The target is a GIY-YIG nuclease superfamily protein from Bacteroidetes bacterium ADurb.Bin141, possibly a single domain of it. Its binding site combines strands, helices and loops, which face an 89-residue helical minibinder. Every structure and every effect on binding here comes from a computer prediction, and none is measured.

Target sequence: MPCAYIIFSPALNKFYIGASSENATQRLEKHNLASYGSHFTSAANDWQLKLEIPCASFSLARKIELYIKKMKSRKFIEKLIASPDEVQILIDKCSATDSPD

Starting binder: NEDEEENFENDAEIARGSERLKNRMLRLMEEANEADDSDSSEAAANLASSFVIAMRKAKSLEERKEIYREGFRILRKIKRKYRRRRAAQ

In silico complex, binder last:
């Protein structure tokens, strides 16, 4: 199922926002394989899933991703993680812009 | 010149150089993400996290130098692949 997602790295103290046609865990596990042959990159990263927003379409997931990125607000990201009601408001806003007419 | 590998003589120099390299990794992550190149973006994201963790675990200047060199080489490979995909669009 498509989703918008938010992950966090404690080591970097950084959020990463993405959209996927699959679940966020599968996407990140694909890149945990050491395609570049490095010992330290094959051993660990610390990206943690903080929020997954399942969407009926990738188009909606993409609009949600872009909205969160445009806000450029760590406080907004933290609010979304803490509040299902805020997530629903965001879904409703982005779904309205998906509506024809 | 971001394409040139830095050399370091002491812990203070490598700490500053490592911070610059980490920021380059994060910049590529953000740039590739904005360009919808999720493969490059996620590779850079994973590299940045692993790089910082490895530097924190390192016990000597020589070990930190090895981590820096490896991080630099991997970032360069990701950047080349990203630039090639951008040129094909």
């Amino acid at each position: 199922m498509p989703c918008a997602y938010i992950i966090f790295s404690p080591a970097l103290n950084k959020f990463y926002i993405g959209a996927s046609s699959e679940n966020a865990t599968q996407r990140l596990e694909k890149h945990n394989l050491a395609s570049y042959g490095s010992h330290f990159t094959s051993a660990a990263n610390d990206w943690q899933l903080k929020l997954e927003i399942p969407c009926a379409s990738f188009s909606l997931a993409r609009k949600i991703e872009l909205y969160i990125k445009k806000m450029k607000s760590r406080k907004f990201i933290e609010k979304l993680i803490a509040s299902p009601d805020e997530v629903q408001i965001l879904i409703d806003k982005c779904s309205a812009t998906d509506s024809p007419d | 010149n971001e394409d040139e590998e830095e050399n370091f003589e002491n812990d203070a120099e490598i700490a500053r150089g490592s911070e610059r390299l980490k920021n380059r990794m994060l910049r590529l992550m953000e740039e590739a993400n904005e360009a919808d190149d999720s493969d490059s973006s996620e590779a850079a994201a994973n590299l940045a996290s692993s790089f910082v963790i490895a530097m924190r675990k390192a016990k000597s200047l020589e070990e930190r130098k090895e981590i820096y060199r490896e991080g630099f080489r991997i970032l360069r490979k990701i950047k080349r692949k990203y630039r090639r995909r951008r040129a094909a669009q």

The target's strands present Ile7, Lys14 and Tyr16, its helices Arg27, Leu33, Tyr36 and Phe40, and its loops Leu12, His31 and Asn45. All swaps are in the binder, and each mutant is built from and compared with the current lead, initially the starting design.

Q: What do Met29His in helix 1, Asp36Leu in the following loop and Ser50Tyr in helix 2 do together?

A: Predicted binding is much weaker. His29 still touches target Tyr16, but uncharged Leu36 gives up the salt bridge to target Arg62. Tyr50 reaches target Ala43 and Ala44, while binder Asp39 loses its bridge to target Arg27. No single swap can be blamed.

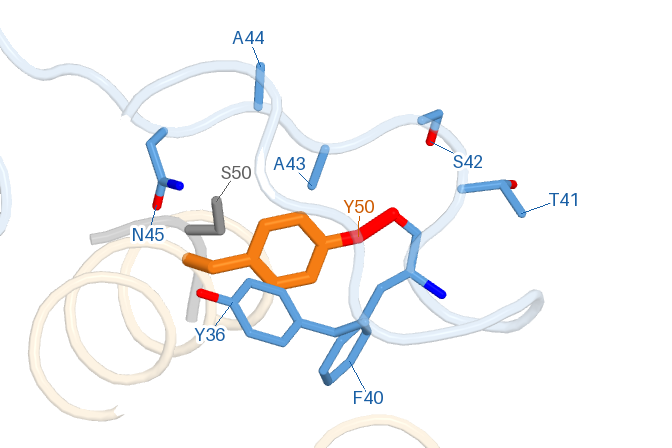
Ser50Tyr near target Phe40, Ala43 and Ala44, with the old side chain gray, the new one orange and target residues blue. Each close-up shows one of several predicted models, with close polar atoms joined by dashes; the discussion ignores those that don't recur across predictions.

Q: How about Leu47Asn, Ala48Phe and Arg56Phe, all in helix 2?

A: This mutant comes out far behind in the prediction. The original residues touch target Phe40, Leu12 and Ala11, respectively. The mutant cannot be placed reliably, so lost hydrophobic contact at 47 or crowding at 48 is only a guess.

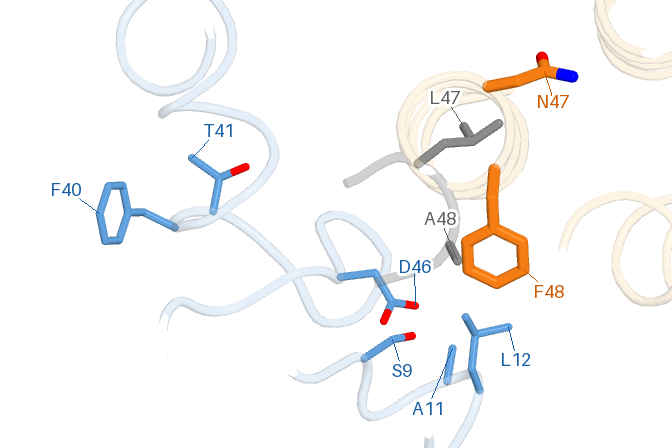
Ala48Phe and Leu47Asn with target Leu12 and Phe40.

Q: What if helix 2 takes Leu47Ile, Ser50Tyr and Ala54Pro?

A: The trio is predicted to destabilize the complex severely. All three original residues lie against target Phe40, and the new arrangement is uncertain. Proline lacks the backbone hydrogen a helix needs, so distortion is plausible.

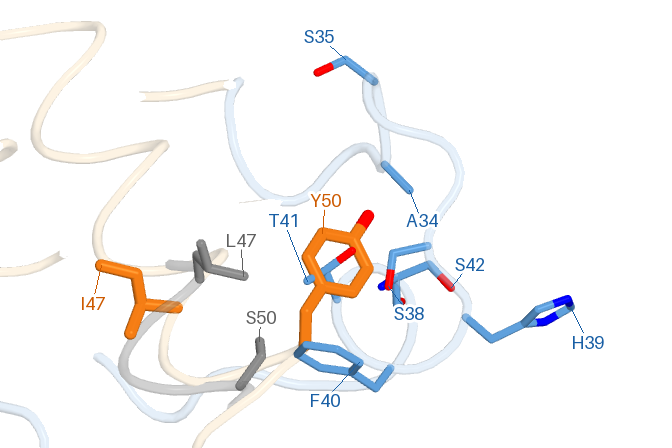
Ser50Tyr and Leu47Ile, laid onto the earlier design's pose, near target Phe40 and Thr41.

Q: Where do Asp36Tyr, Ser50Phe and, in helix 3, Ile74His leave us?

A: Predicted binding is weaker. Tyr36 of the binder replaces the salt bridge to target Arg62 with packing and a backbone hydrogen bond, and His74 bonds to the backbone of target Tyr36. Phe50 spreads across the target's Phe40 region, but binder Ala45 and Ser49 lose backbone hydrogen bonds, perhaps displaced by its bulk.

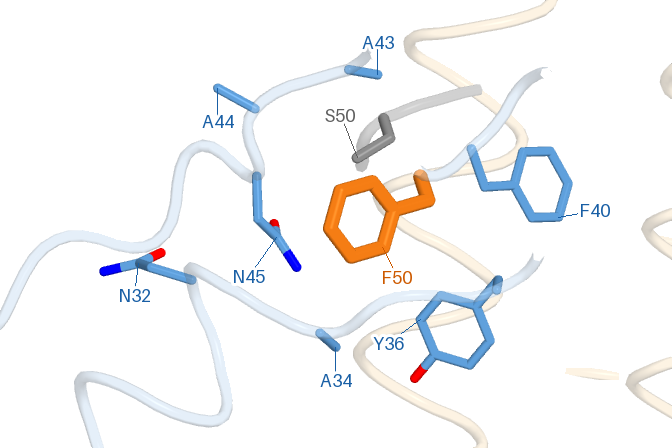
Ser50Phe among target Tyr36, Phe40, Ala43 and Asn45.

Q: What follows from Asp39Leu and Ile53Ala in helix 2?

A: The prediction hardly moves. Leu39 drops the salt bridge to target Arg27, and Ala53 no longer reaches target Asn45 and Asp46. Binder Asn46 gains hydrogen bonds, which may compensate.

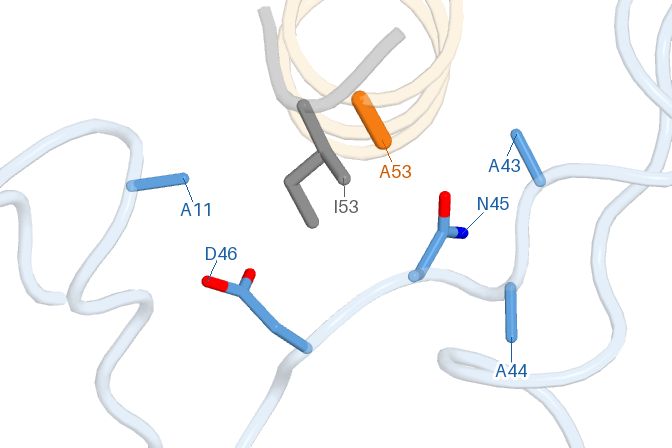
Ile53Ala beside target Ala44, Asn45 and Asp46.

Q: And Arg56Phe with Lys81Met in helix 3?

A: Predicted binding is essentially unchanged. Arg56's hydrogen bond to the backbone of target Ala11 disappears, as does Lys81's glancing contact with target Tyr36. Neither seems essential.

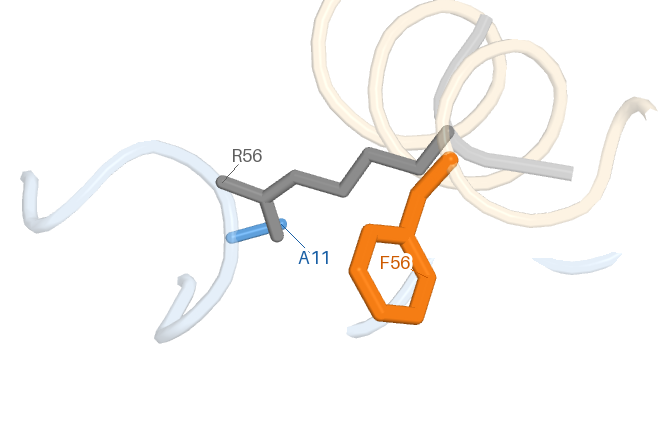
Arg56Phe next to target Ala11.

Q: How does helix 2 respond to Glu42Asp, Ser50Ala and Ile53Asn?

A: Predicted binding is far weaker. The shorter Asp42 keeps target Arg27 and His31 but loses Tyr5 and Tyr16, suggesting that glutamate's reach matters. Ala50 only grazes target Phe40, and Asn53 trades packing for a bond to the backbone of target Ala44, so the cost may be shared.

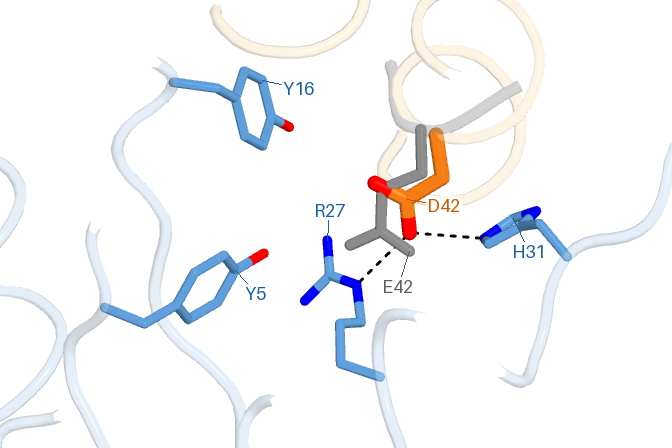
Glu42Asp with target Tyr5, Tyr16, Arg27 and His31.

Q: What comes of Ser38Asp and Val52Leu in helix 2?

A: The mutant draws level in the prediction. Position 38 loses its hydrogen bond to target Arg27 and puts a negative charge near target Glu65. Leu52 adds target Leu12 to its Ala11 contact, possibly offsetting that repulsion.

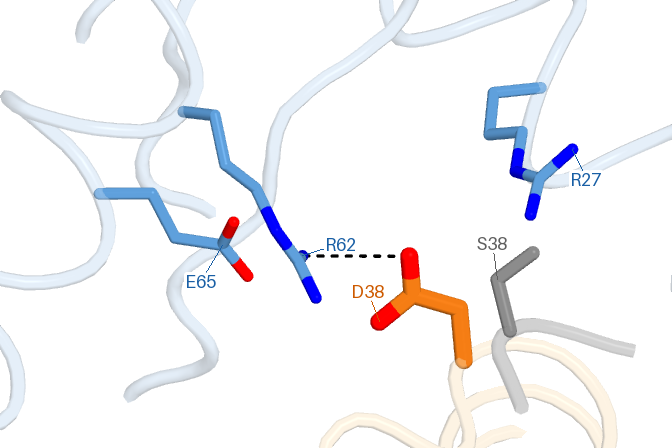
Ser38Asp near target Arg27, Arg62 and Glu65.

Q: What about the helix 2 neighbors Ala45Phe and Asn46Ile?

A: Predicted binding is stronger, and this becomes the current lead. Ala45 touches target Trp47, whereas Phe45 nestles among target Ile7, Ser9, Leu12, Lys14 and Tyr16. Ile46 exchanges a bond to the backbone of target His31 for packing against His31 and Leu33. Burying nonpolar surface probably outweighs the lost hydrogen bonds, though the two swaps' shares are unknown.

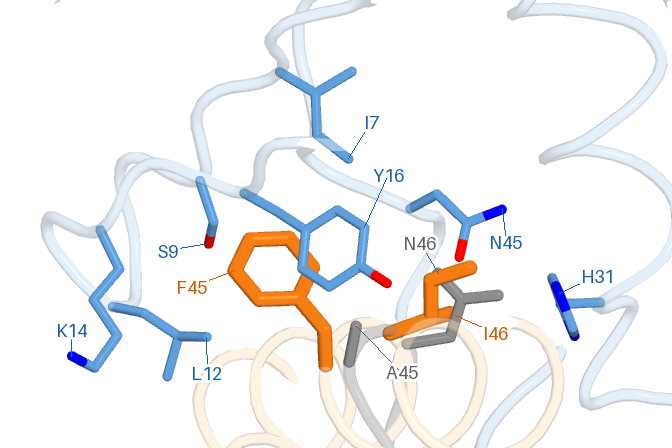
Ala45Phe and Asn46Ile with target Ile7, Leu12, Lys14, Tyr16 and His31.

Q: How does Phe45His fare alongside Glu66Arg and Arg73Lys in helix 3?

A: It falls far behind in the prediction. Of the phenylalanine's partners, the smaller, more polar His45 keeps only target Tyr16. Positions 66 and 73 also lose hydrogen bonds, to target His39 and the backbone of target Tyr36, so all three swaps may contribute.

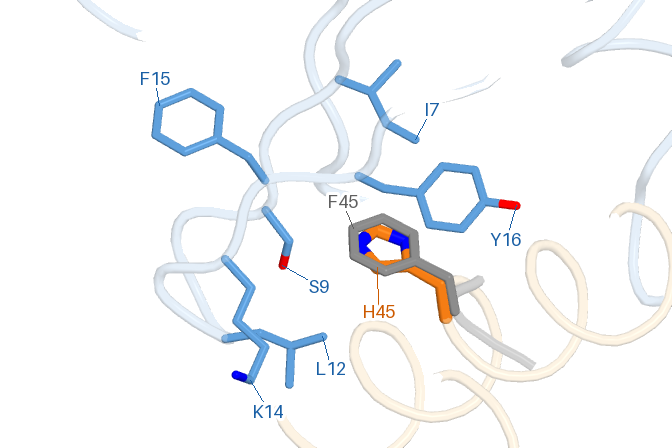
Phe45His near target Ile7, Leu12, Lys14 and Tyr16.

Q: What happens with Asp36Gly and Ser38His, where helix 2 begins?

A: Predicted binding stays about the same. Gly36 forfeits the salt bridge to target Arg62. His38, replacing a serine with only faint contacts in the current lead, meets target Gly18 and Arg62 and hydrogen-bonds to Glu65. This looks like an even trade.

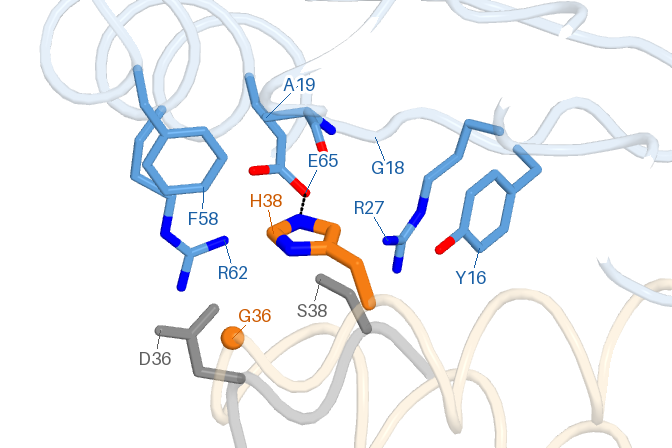
Ser38His and Asp36Gly with target Gly18, Arg62 and Glu65.

Q: What do Ser49Ala and Ser50Lys in helix 2 do with Glu70Asp in helix 3?

A: They are predicted to stabilize the complex, and all three carry forward in the current lead. Ala49 keeps target Leu12, and Asp70 keeps the hydrogen bond to target Ser38 while losing His39. Ser50 touches only target Phe40; Lys50 also hydrogen-bonds to target Asn45 and the backbones of Thr41 and Ala43. A slender chain with a hydrogen-donating tip plausibly suits these backbone oxygens, though its effect is not isolated.

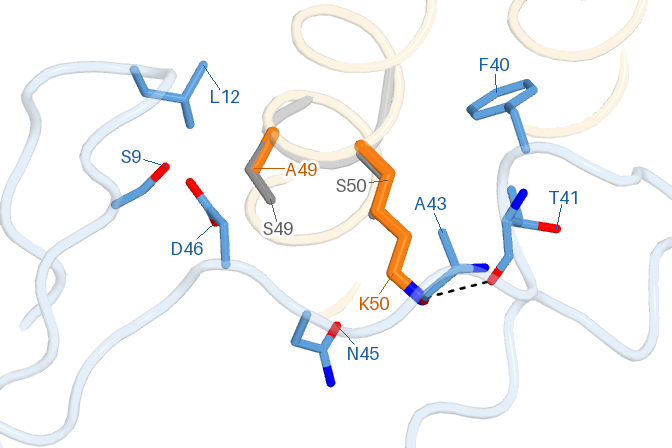
Ser50Lys and Ser49Ala with target Leu12, Phe40, Thr41, Ala43 and Asn45.

Q: How do Ile46Val and Ala48Lys in helix 2 compare?

A: Predicted binding is much weaker. Ile46 rests against target His31 and Leu33, and Ala48 against target Leu12, but the mutant has no dependable placement. Valine may be too short, or lysine too large; Phe48 also appeared in a mutant that could not be placed.

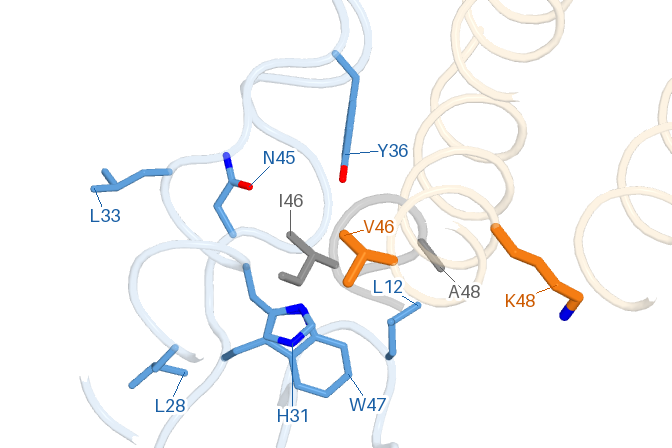
Ile46Val and Ala48Lys near target Leu12, His31 and Leu33.

Q: What if Ala43Glu and Phe45Glu add two acids to helix 2?

A: The pair is predicted to destabilize the complex greatly. Glu43 improves on alanine's faint contacts with target His31 and Leu33 and bonds to target Tyr36. Glu45, however, retains Tyr16 and touches Trp47 on the target while abandoning Ile7, Ser9, Leu12 and Lys14. A charge probably suits that largely nonpolar pocket poorly.

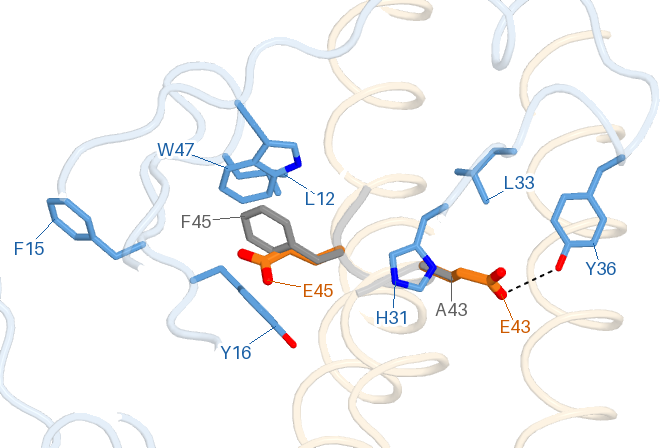
Phe45Glu and Ala43Glu with target Leu12, Tyr16, His31, Tyr36 and Trp47.

Q: What results from Leu26Trp in helix 1 and Asp70Ser in helix 3?

A: The prediction shows little difference. Trp26 touches target Leu12 as well as Lys14, but binder Phe45 loses Lys14. Ser70 preserves the hydrogen bond to target Ser38, suggesting that a charge is unnecessary there.

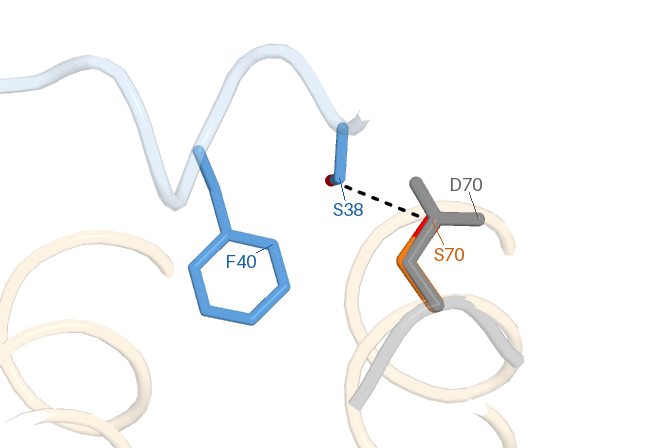
Asp70Ser beside target Ser38 and Phe40.

Q: And Asp39Leu with Phe45Tyr in helix 2?

A: Predicted binding holds about steady. Leu39 again loses the salt bridge to target Arg27. Tyr45 keeps the phenylalanine's contacts and adds hydrogen bonds to the backbones of target Ser9 and Lys14, so the pocket seems to accept either ring.

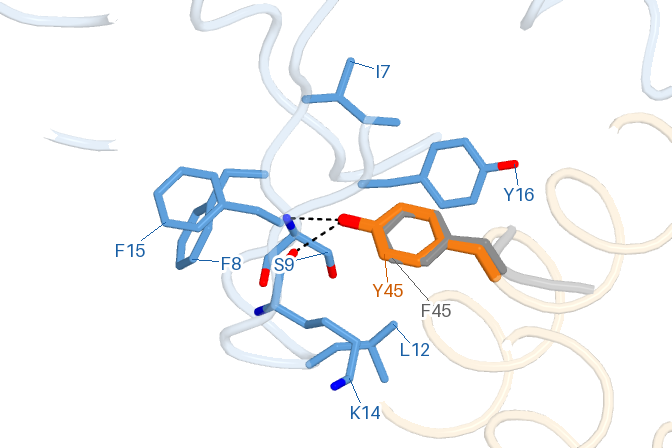
Phe45Tyr among target Ile7, Ser9, Leu12, Lys14 and Tyr16.

The best design overall carries Ala45Phe, Asn46Ile, Ser49Ala, Ser50Lys and Glu70Asp. It comes out far ahead of the start in the prediction, with a confidently modelled interface.

Final binder: NEDEEENFENDAEIARGSERLKNRMLRLMEEANEADDSDSSEAAFILAAKFVIAMRKAKSLEERKEIYRDGFRILRKIKRKYRRRRAAQ

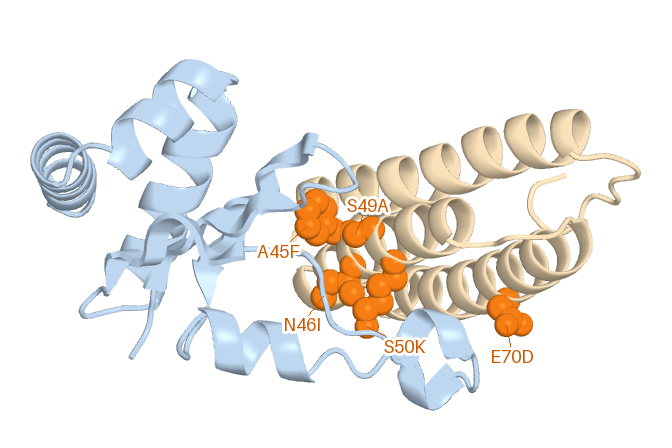
The whole final complex, with the target pale blue, the binder pale orange and side chains that differ from the start as orange spheres.

So what does this target want? Because swaps come in groups, each preference is an inference, but the predictions favor an interface carried by helix 2. Binder position 45 takes phenylalanine or tyrosine for the target pocket around Ile7, Leu12 and Tyr16, and 46 takes isoleucine against target His31 and Leu33. Lysine at 50 reaches the target backbone just beyond Phe40, and glutamate at 42 links target Tyr5, Arg27 and His31. Small residues at 48 and 49 sit against target Leu12, while nonpolar ones at 47, 51 and 54 cover target Phe40. Position 70 seems to need only a hydrogen-bonding partner for target Ser38, and 38, 39 and 56 look tolerant.

The predictions argue against histidine or glutamate at 45, aromatic rings at 50, bulk at 48, a shorter acid at 42 and proline within helix 2.